# Fitting an antibody to excinuclease ABC subunit C

The target is excinuclease ABC subunit C from the Bacteroidota/Chlorobiota group, possibly a single domain: MNYFTYIIQSESTEKLYIGQTNNIQNRLLQHNSDISLSTKNKGPWKILFVKGFESRTEAILPEKKLKAFKNKQRILRWIELNSP

The starting binder is an antibody Fv, numbered sequentially along each chain: VH: QVQLQQSGAELAKPGASVNLSCKASGYTYNVLYMHWVKQRPGQGLEWIGYIIVNVGLISYNQQFKDKATLTADKSSSTAYMQLSRLTYEDSSVYYCAREVFNFKTGHHIIAVWGTGTTVTVSS VL: DVLMTQIPLSLPVSLGDQASISCRSSQNITSSGGVSFLEWYLQKPGQSPKLLIYKGSNRASGVPDRFSGSGSGTDFTLKISRVEAEDLGVYYCFQDLSKPYTFGSGTKLEIK

The predicted pose of the binder on its target:
């Protein structure tokens, strides 16, 4: 699996960020180095959820669904229910 | 409740390697950060690193990069640590510790510790 | 690396005394959002460490309210309002903002 949908949380602000990537380690490093504009100055970040897919198109679908919730508690509930 | 089961005591000779294990039992979430910590007899605690069990992402304390090798088996929720080229200075208790995310408070904390594995390096 | 300095190294007390343990970090470990990346652990003889306080001042589940953490920036304090026998052991502060994560050297709480 080469593509990932992920959810990270700021340990300092408790805010969530939802994304997709083909390199989860690099992407987390970018978030924690304040390179990414959407997460700048809000680190450190920890991964709450990650799921792999065979294509970017498949990884974007859960990302889009989760972003549409626009509600932190609903996202956290989803993570709890969609974990093994 | 989540518990951590650590492998048994190891007796090894200088220059050998040992493999330690730490199994999380109970309910585990999609993401599991497993930390490793060293404690020499009568001394304080040193952070070795962590592995994210379900994806294999690793962060090492640079002091331990050439001593410890972290691996994991996602299917059994087990983290492993190999200690290589053992010396007498490696004689210690080695703990695993799991980060716990509390969905009510929204915080990650290292709260669940194993009982430790004693490694003794002796001729 | 962030150096964590604990004072005192040994703290003899009588049961019922108030105890105070200081932890100083070599770098600021409080984020701009006001979150302190500082935990306190107690290690009783023959046991693994147990979490007492997380993120500077929050008591972990099951920890009695006689334990309190305070401070920010580089200066942190753990207080025990009335020491009980089960409180004896070695207390460690721990920072998890900057890698490598680091522990203080420990403070042994013991009976006079």
């Amino acid at each position: 699996m080469n593509y990932f949908t992920y959810i990270i949380q700021s340990e300092s602000t408790e805010k969530l960020y939802i994304g997709q990537t083909n390199n989860i380690q690099n992407r987390l490093l970018q978030h924690n180095s304040d390179i990414s504009l959407s997460t700048k100055n809000k680190g450190p970040w920890k991964i709450l959820f990650v799921k792999g897919f065979e294509s970017r198109t498949e990884a974007i679908l859960p990302e889009k669904k989760l972003k549409a919730f626009k509600n932190k508690q609903r996202i956290l509930r989803w993570i709890e229910l969609n974990s093994p | 409740q989540v518990q951590l089961q650590q492998s048994g005591a190891e007796l090894a000779k200088p220059g050998a390697s040992v493999n330690l294990s730490c199994k999380a039992s109970g309910y585990t979430y999609n993401v599991l950060y497993m930390h490793w910590v060293k404690q020499r007899p009568g001394q304080g605690l040193e952070w070795i690193g962590y592995i994210i069990v379900n994806v294999g992402l690793i962060s090492y304390n640079q002091q331990f990069k050439d001593k410890a090798t972290l691996t994991a088996d996602k299917s059994s929720s087990t983290a492993y640590m190999q200690l290589s080229r053992l010396t007498y200075e490696d004689s210690s208790v080695y703990y695993c510790a799991r980060e716990v995310f509390n969905f009510k408070t929204g915080h990650h904390i290292i709260a669940v510790w194993g009982t430790g594995t004693t490694v003794t390096v002796s001729s | 690396d962030v150096l964590m300095t604990q004072i005192p190294l040994s703290l003899p007390v009588s049961l019922g005394d108030q105890a105070s343990i200081s932890c100083r970090s070599s770098q600021n470990i409080t984020s701009s959002g006001g979150v302190s990346f500082l935990e306190w652990y107690l290690q009783k003889p023959g046991q693994s460490p147990k979490l007492l306080i997380y993120k500077g001042s929050n008591r972990a589940s099951g920890v009695p309210d006689r334990f309190s953490g305070s401070g920010s920036g580089t200066d942190f304090t753990l207080k025990i309002s009335r020491v009980e026998a089960e409180d004896l052991g070695v207390y460690y502060c721990f920072q998890d903002l900057s890698k490598p994560y680091t522990f203080g050297s420990g403070t042994k709480l013991e009976i006079k």

The site centres on a target strand, K46 to V50, which heavy V31, Y33, F101 and H108 rest against. Heavy F103 reaches target I79 and E80, while the light chain meets the target loop around E11 and S12. Every structure here, and every gain, loss or tie, is computed rather than measured.

## 1. Heavy Y29K, N30G and H108F

Q: Is the heavy Y29K, N30G and H108F variant at least as good as the starting design?

A: Yes, it is predicted to surpass it, becoming the incumbent, our best design so far. Heavy F108 covers target K46 and L48 as histidine did, and its greasier ring may suit them better. Heavy K29 gains a hydrogen bond to the target E80 backbone, while heavy G30 gives up one to the target V50 backbone. No single mutation can claim the credit.

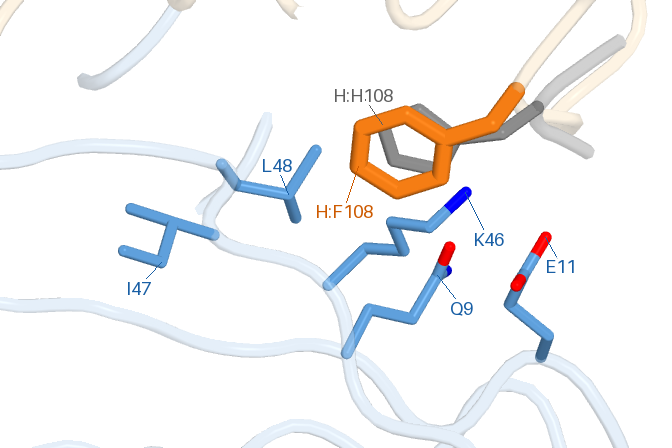
Heavy H108F near target K46, I47 and L48, with the old side chain gray, the new one orange and target residues blue. Here and below, any dashes link polar atoms that lie close in one sampled model; some don't hold up in repeat predictions, and the text doesn't count them.

## 2. Heavy F103H, H107Y and F108G; light Y101I

Q: Do heavy F103H, H107Y and F108G with light Y101I make a poorer binder than the incumbent?

A: Yes, a far poorer one in the prediction. Heavy H103 still meets target I79 and E80, and heavy 107 and light 101 lose only glancing contacts. The likeliest cost is stripping the heavy F108 ring from target K46 and L48.

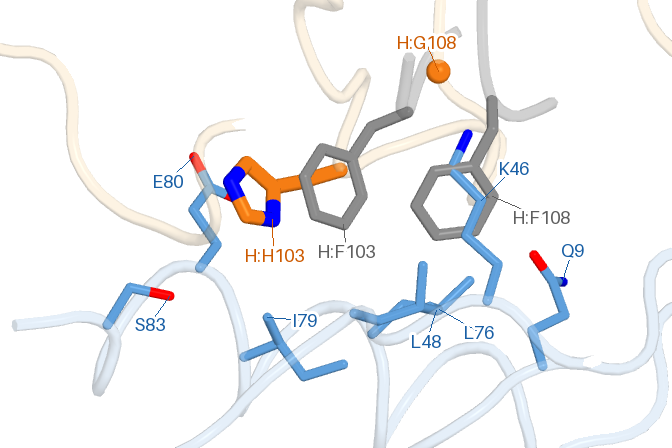
Heavy F103H and F108G near target K46, L48, I79 and E80.

## 3. Light S31E, V35A and Y101T

Q: What do light S31E, V35A and Y101T do to the strength of the complex?

A: They are predicted to weaken it. Light E31 stays against target S12, but the shorter light A35 lets go. Target E11 loses its salt bridge with light K55 and sits near light D96, suggesting that extra negative charge suits this acidic loop poorly.

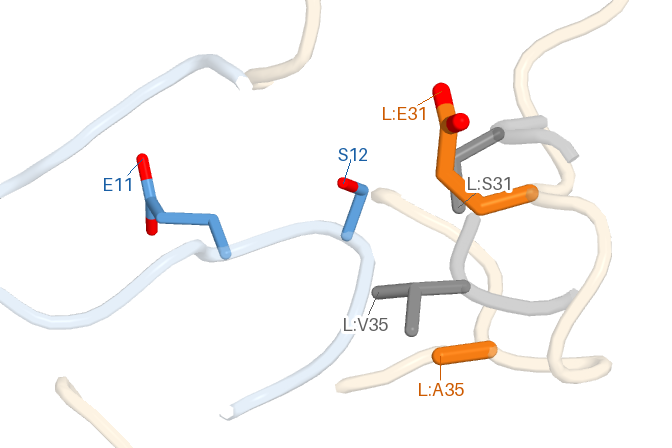
Light S31E and V35A beside target E11 and S12.

## 4. Heavy V31I; light L97F

Q: What is the binding consequence of heavy V31I with light L97F?

A: Predicted binding is essentially unaltered, so the incumbent stays. Heavy I31 covers target I47, L48 and F49 just as valine does, while light F97 only grazes target P44, where leucine sits snugly. The extra bulk appears to buy nothing.

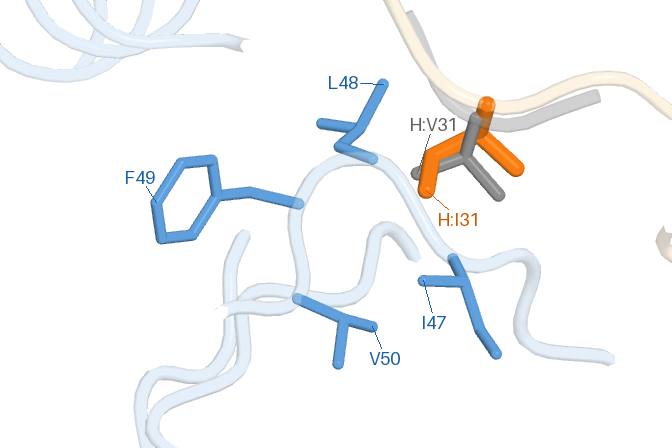
Heavy V31I against target I47 through V50.

## 5. Heavy I52L and F103G; light F37A and L97S

Q: Do heavy I52L and F103G with light F37A and L97S give the target a stronger partner?

A: No, the prediction is a weaker one. Heavy L52 settles against target I47, but heavy G103 abandons target I79 and E80. The smaller light residues release target E11 and P44. Losing so much nonpolar surface probably outweighs the gain.

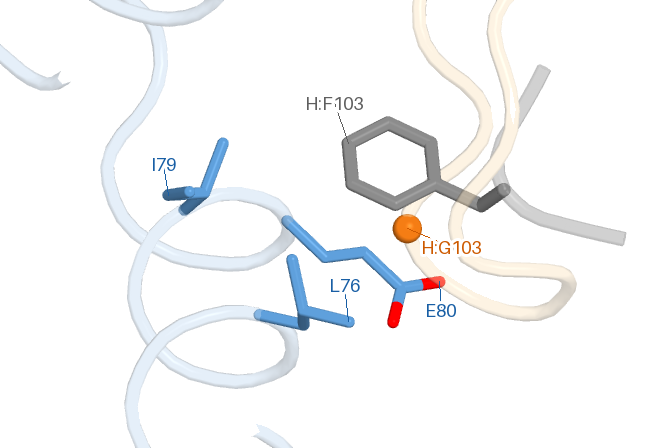
Heavy F103G near target L76, I79 and E80.

## 6. Heavy Y33G and G106A

Q: Does the heavy Y33G and G106A variant at least match the incumbent?

A: No, it is predicted to fall far short. Heavy Y33 lies against target K46 and hydrogen-bonds to the target I47 backbone, and glycine does neither job. Heavy A106 adds a backbone hydrogen bond to target Q9, apparently too little compensation.

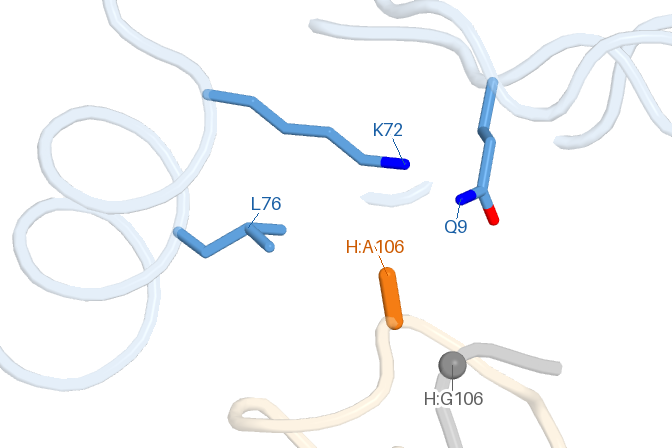
Heavy G106A near target Q9, K72 and L76.

## 7. Heavy F101Y and H107K

Q: Is the heavy F101Y and H107K variant a poorer binder than the incumbent?

A: No, it is modelled as a better binder and becomes the incumbent. Heavy Y101 keeps the old ring's contacts with target Q9, L48 and L76. Heavy K107 forms a salt bridge with target E14, which histidine only brushed. Lysine's reach and dependable positive charge plausibly help, though neither mutation is tested alone, and light S31 and G33 also gain hydrogen bonds to target S12.

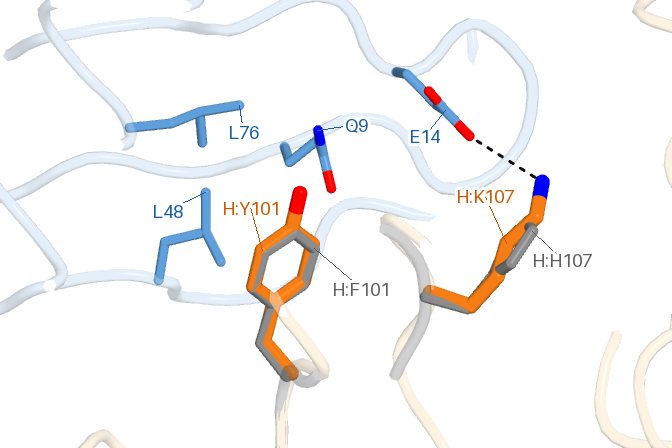
Heavy F101Y and H107K with target Q9, E14, L48 and L76.

## 8. Heavy G56S, V100A and F103R; light G33Y

Q: How do heavy G56S, V100A and F103R with light G33Y affect the complex?

A: They strengthen it in the prediction, and all four enter the incumbent. Heavy R103 trades packing against target I79 and E80 for a salt bridge to that glutamate, a plausible source of the gain. Light Y33 lies across target S12 and T13, replacing a backbone hydrogen bond. Heavy S56 and A100 make no lasting target contact.

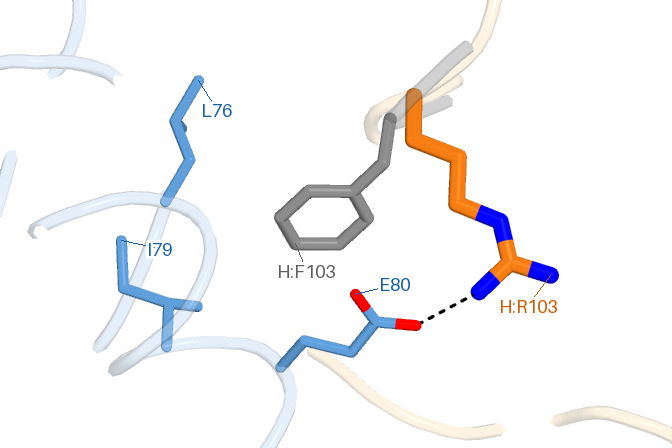
Heavy F103R beside target L76, I79 and E80.

## 9. Light Y33G and L97Y

Q: What do light Y33G and L97Y mean for binding?

A: Computed binding is about the same, and the incumbent stays. Light G33 recovers its backbone hydrogen bond to target S12, and light Y97 takes leucine's place against target P44. The tyrosine at light 33 therefore looks dispensable.

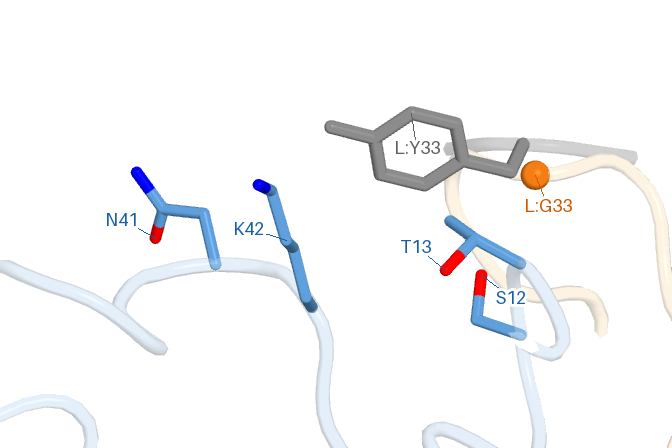
Light Y33G near target S12, T13, N41 and K42.

## 10. Heavy A111E; light Y33N

Q: Does heavy A111E with light Y33N offer the target a stronger partner?

A: No, a roughly equivalent one is predicted, so neither mutation is kept. Heavy 111 has no stable target contact either way. Light N33 only skims target S12 and T13, and light S31 loses its hydrogen bond, again suggesting a tolerant edge of the interface.

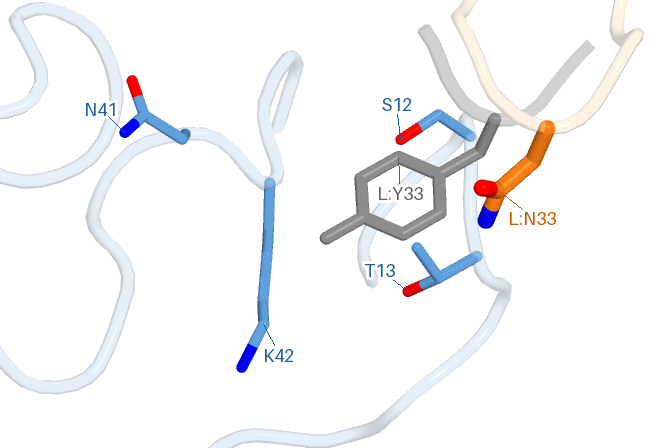
Light Y33N near target S12, T13, N41 and K42.

## 11. Heavy N54Q, I58T, Y101P and K104G

Q: With the incumbent as the bar, does the heavy N54Q, I58T, Y101P and K104G variant clear it?

A: No, its predicted binding falls short. Heavy P101 loses the ring's contacts with target L48 and L76, and proline may also constrain the loop. The other mutated positions have little or no target contact, making heavy 101 the main suspect.

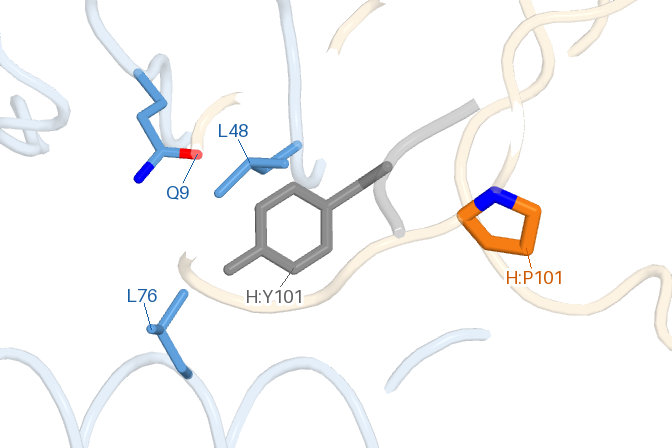
Heavy Y101P near target Q9, L48 and L76.

## 12. Heavy Y101G and F108L

Q: Do heavy Y101G and F108L make a poorer binder?

A: Yes, a much poorer one, as modelled. Heavy G101 leaves target L48 and L76, while heavy L108 keeps target L48 but loses K46 and I47. New backbone hydrogen bonds from heavy K104 and T105 seem unable to replace two broad aromatic faces.

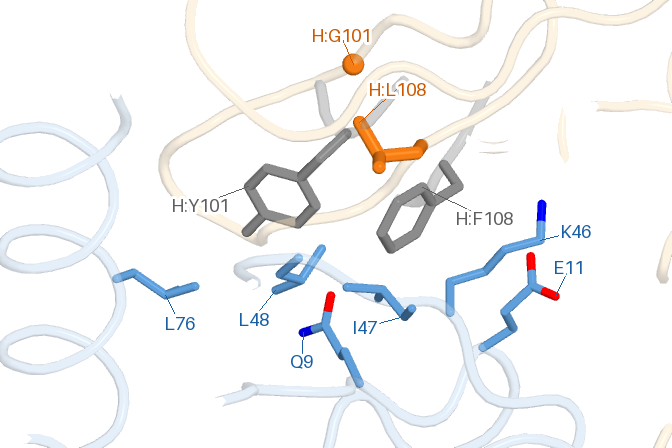
Heavy F108L and Y101G around target K46, I47, L48 and L76.

## 13. Heavy I52F and L57Y; light F37V

Q: What happens to the complex with heavy I52F and L57Y plus light F37V?

A: It is predicted to weaken sharply. Heavy F52 gains packing against target I47 and V50, and heavy Y57 shifts from target I24 and Q25 to L28 and L29. Light V37 loses target P44 and scarcely reaches E11. The larger heavy rings may disturb the fit, but their effect cannot be separated from losing the light ring.

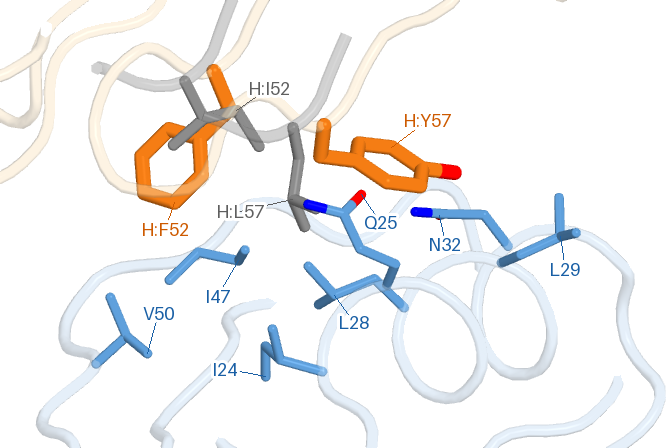
Heavy L57Y and I52F near target I24, Q25, L28, L29, I47 and V50.

## 14. Heavy I52V, L57M and F108G; light Y33M

Q: How does binding respond to heavy I52V, L57M and F108G with light Y33M?

A: Predicted binding is greatly reduced. Heavy M57 finds target Q25, L28 and I47, and light M33 retains target T13. Heavy G108, however, gives up its packing along the target strand, and heavy Y101 slips off target L76. As in variant 2, the missing ring is the likeliest cause.

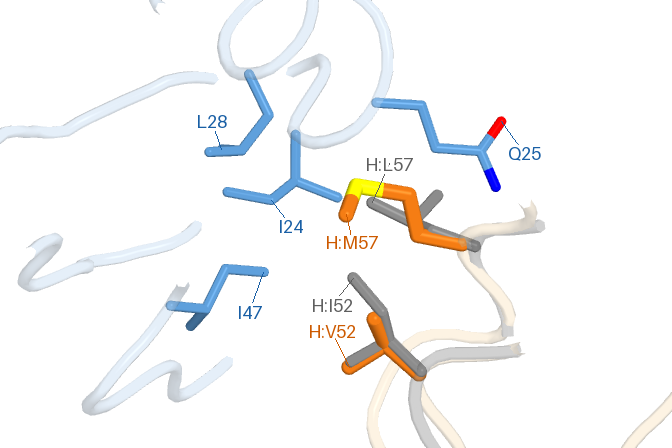
Heavy L57M and I52V near target I24, Q25, L28 and I47.

## 15. Heavy R103E and G106P; light S31D and L97S

Q: Would heavy R103E and G106P with light S31D and L97S make a stronger partner?

A: No, a far weaker one is expected. Reversing the charge at heavy 103 removes the salt bridge to target E80. Heavy K107 also loses its bridge to target E14, perhaps because the neighbouring proline reshapes the loop. Light D31 keeps the hydrogen bond to target S12, but light S97 releases target P44.

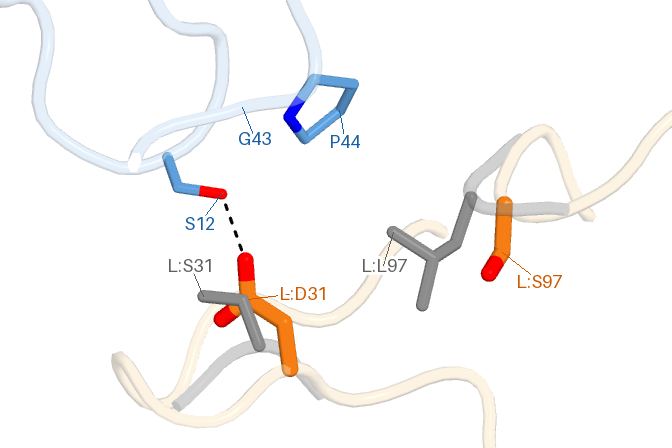
Light S31D and L97S near target S12, G43 and P44.

## What this target wants

Variant 8 is the best overall, predicted to bind far better than the start. It carries heavy Y29K, N30G, G56S, V100A, F101Y, F103R, H107K and H108F, plus light G33Y.

Its sequence is: VH: QVQLQQSGAELAKPGASVNLSCKASGYTKGVLYMHWVKQRPGQGLEWIGYIIVNVSLISYNQQFKDKATLTADKSSSTAYMQLSRLTYEDSSVYYCAREAYNRKTGKFIIAVWGTGTTVTVSS VL: DVLMTQIPLSLPVSLGDQASISCRSSQNITSSYGVSFLEWYLQKPGQSPKLLIYKGSNRASGVPDRFSGSGSGTDFTLKISRVEAEDLGVYYCFQDLSKPYTFGSGTKLEIK

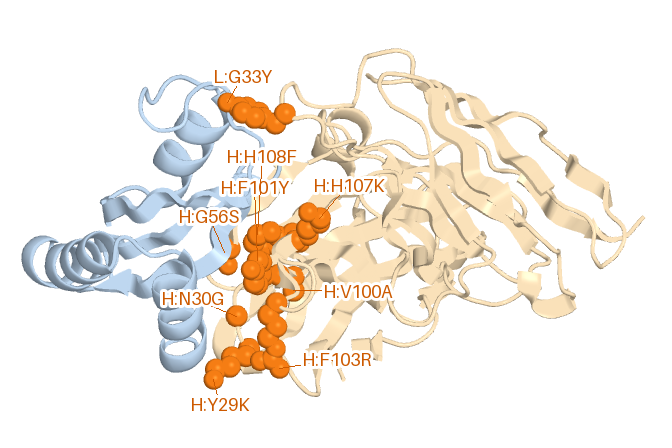
The final complex, with the target pale blue, the binder pale orange and side chains that differ from the start as orange spheres.

Because mutations come in groups, the lessons for individual positions are inferences. The predictions favor an aromatic core over target K46 to L48 and L76: tyrosine at heavy 33, tyrosine or phenylalanine at heavy 101, and phenylalanine at heavy 108. Valine or isoleucine fits alongside at heavy 31.

Around that core, they favor complementary charges, with heavy R103 facing target E80 and heavy K107 facing target E14. The best design also pairs heavy E99 with target K46 and light K55 with target E11. Sizeable side chains at light 37 and 97 appear useful around target P44, while light 33 tolerates variety.

The predictions argue against shrinking the core rings, putting proline in the heavy CDR-H3 loop, or placing acidic residues near the target's glutamates. Enlarging heavy 52 and 57 together also calls for caution.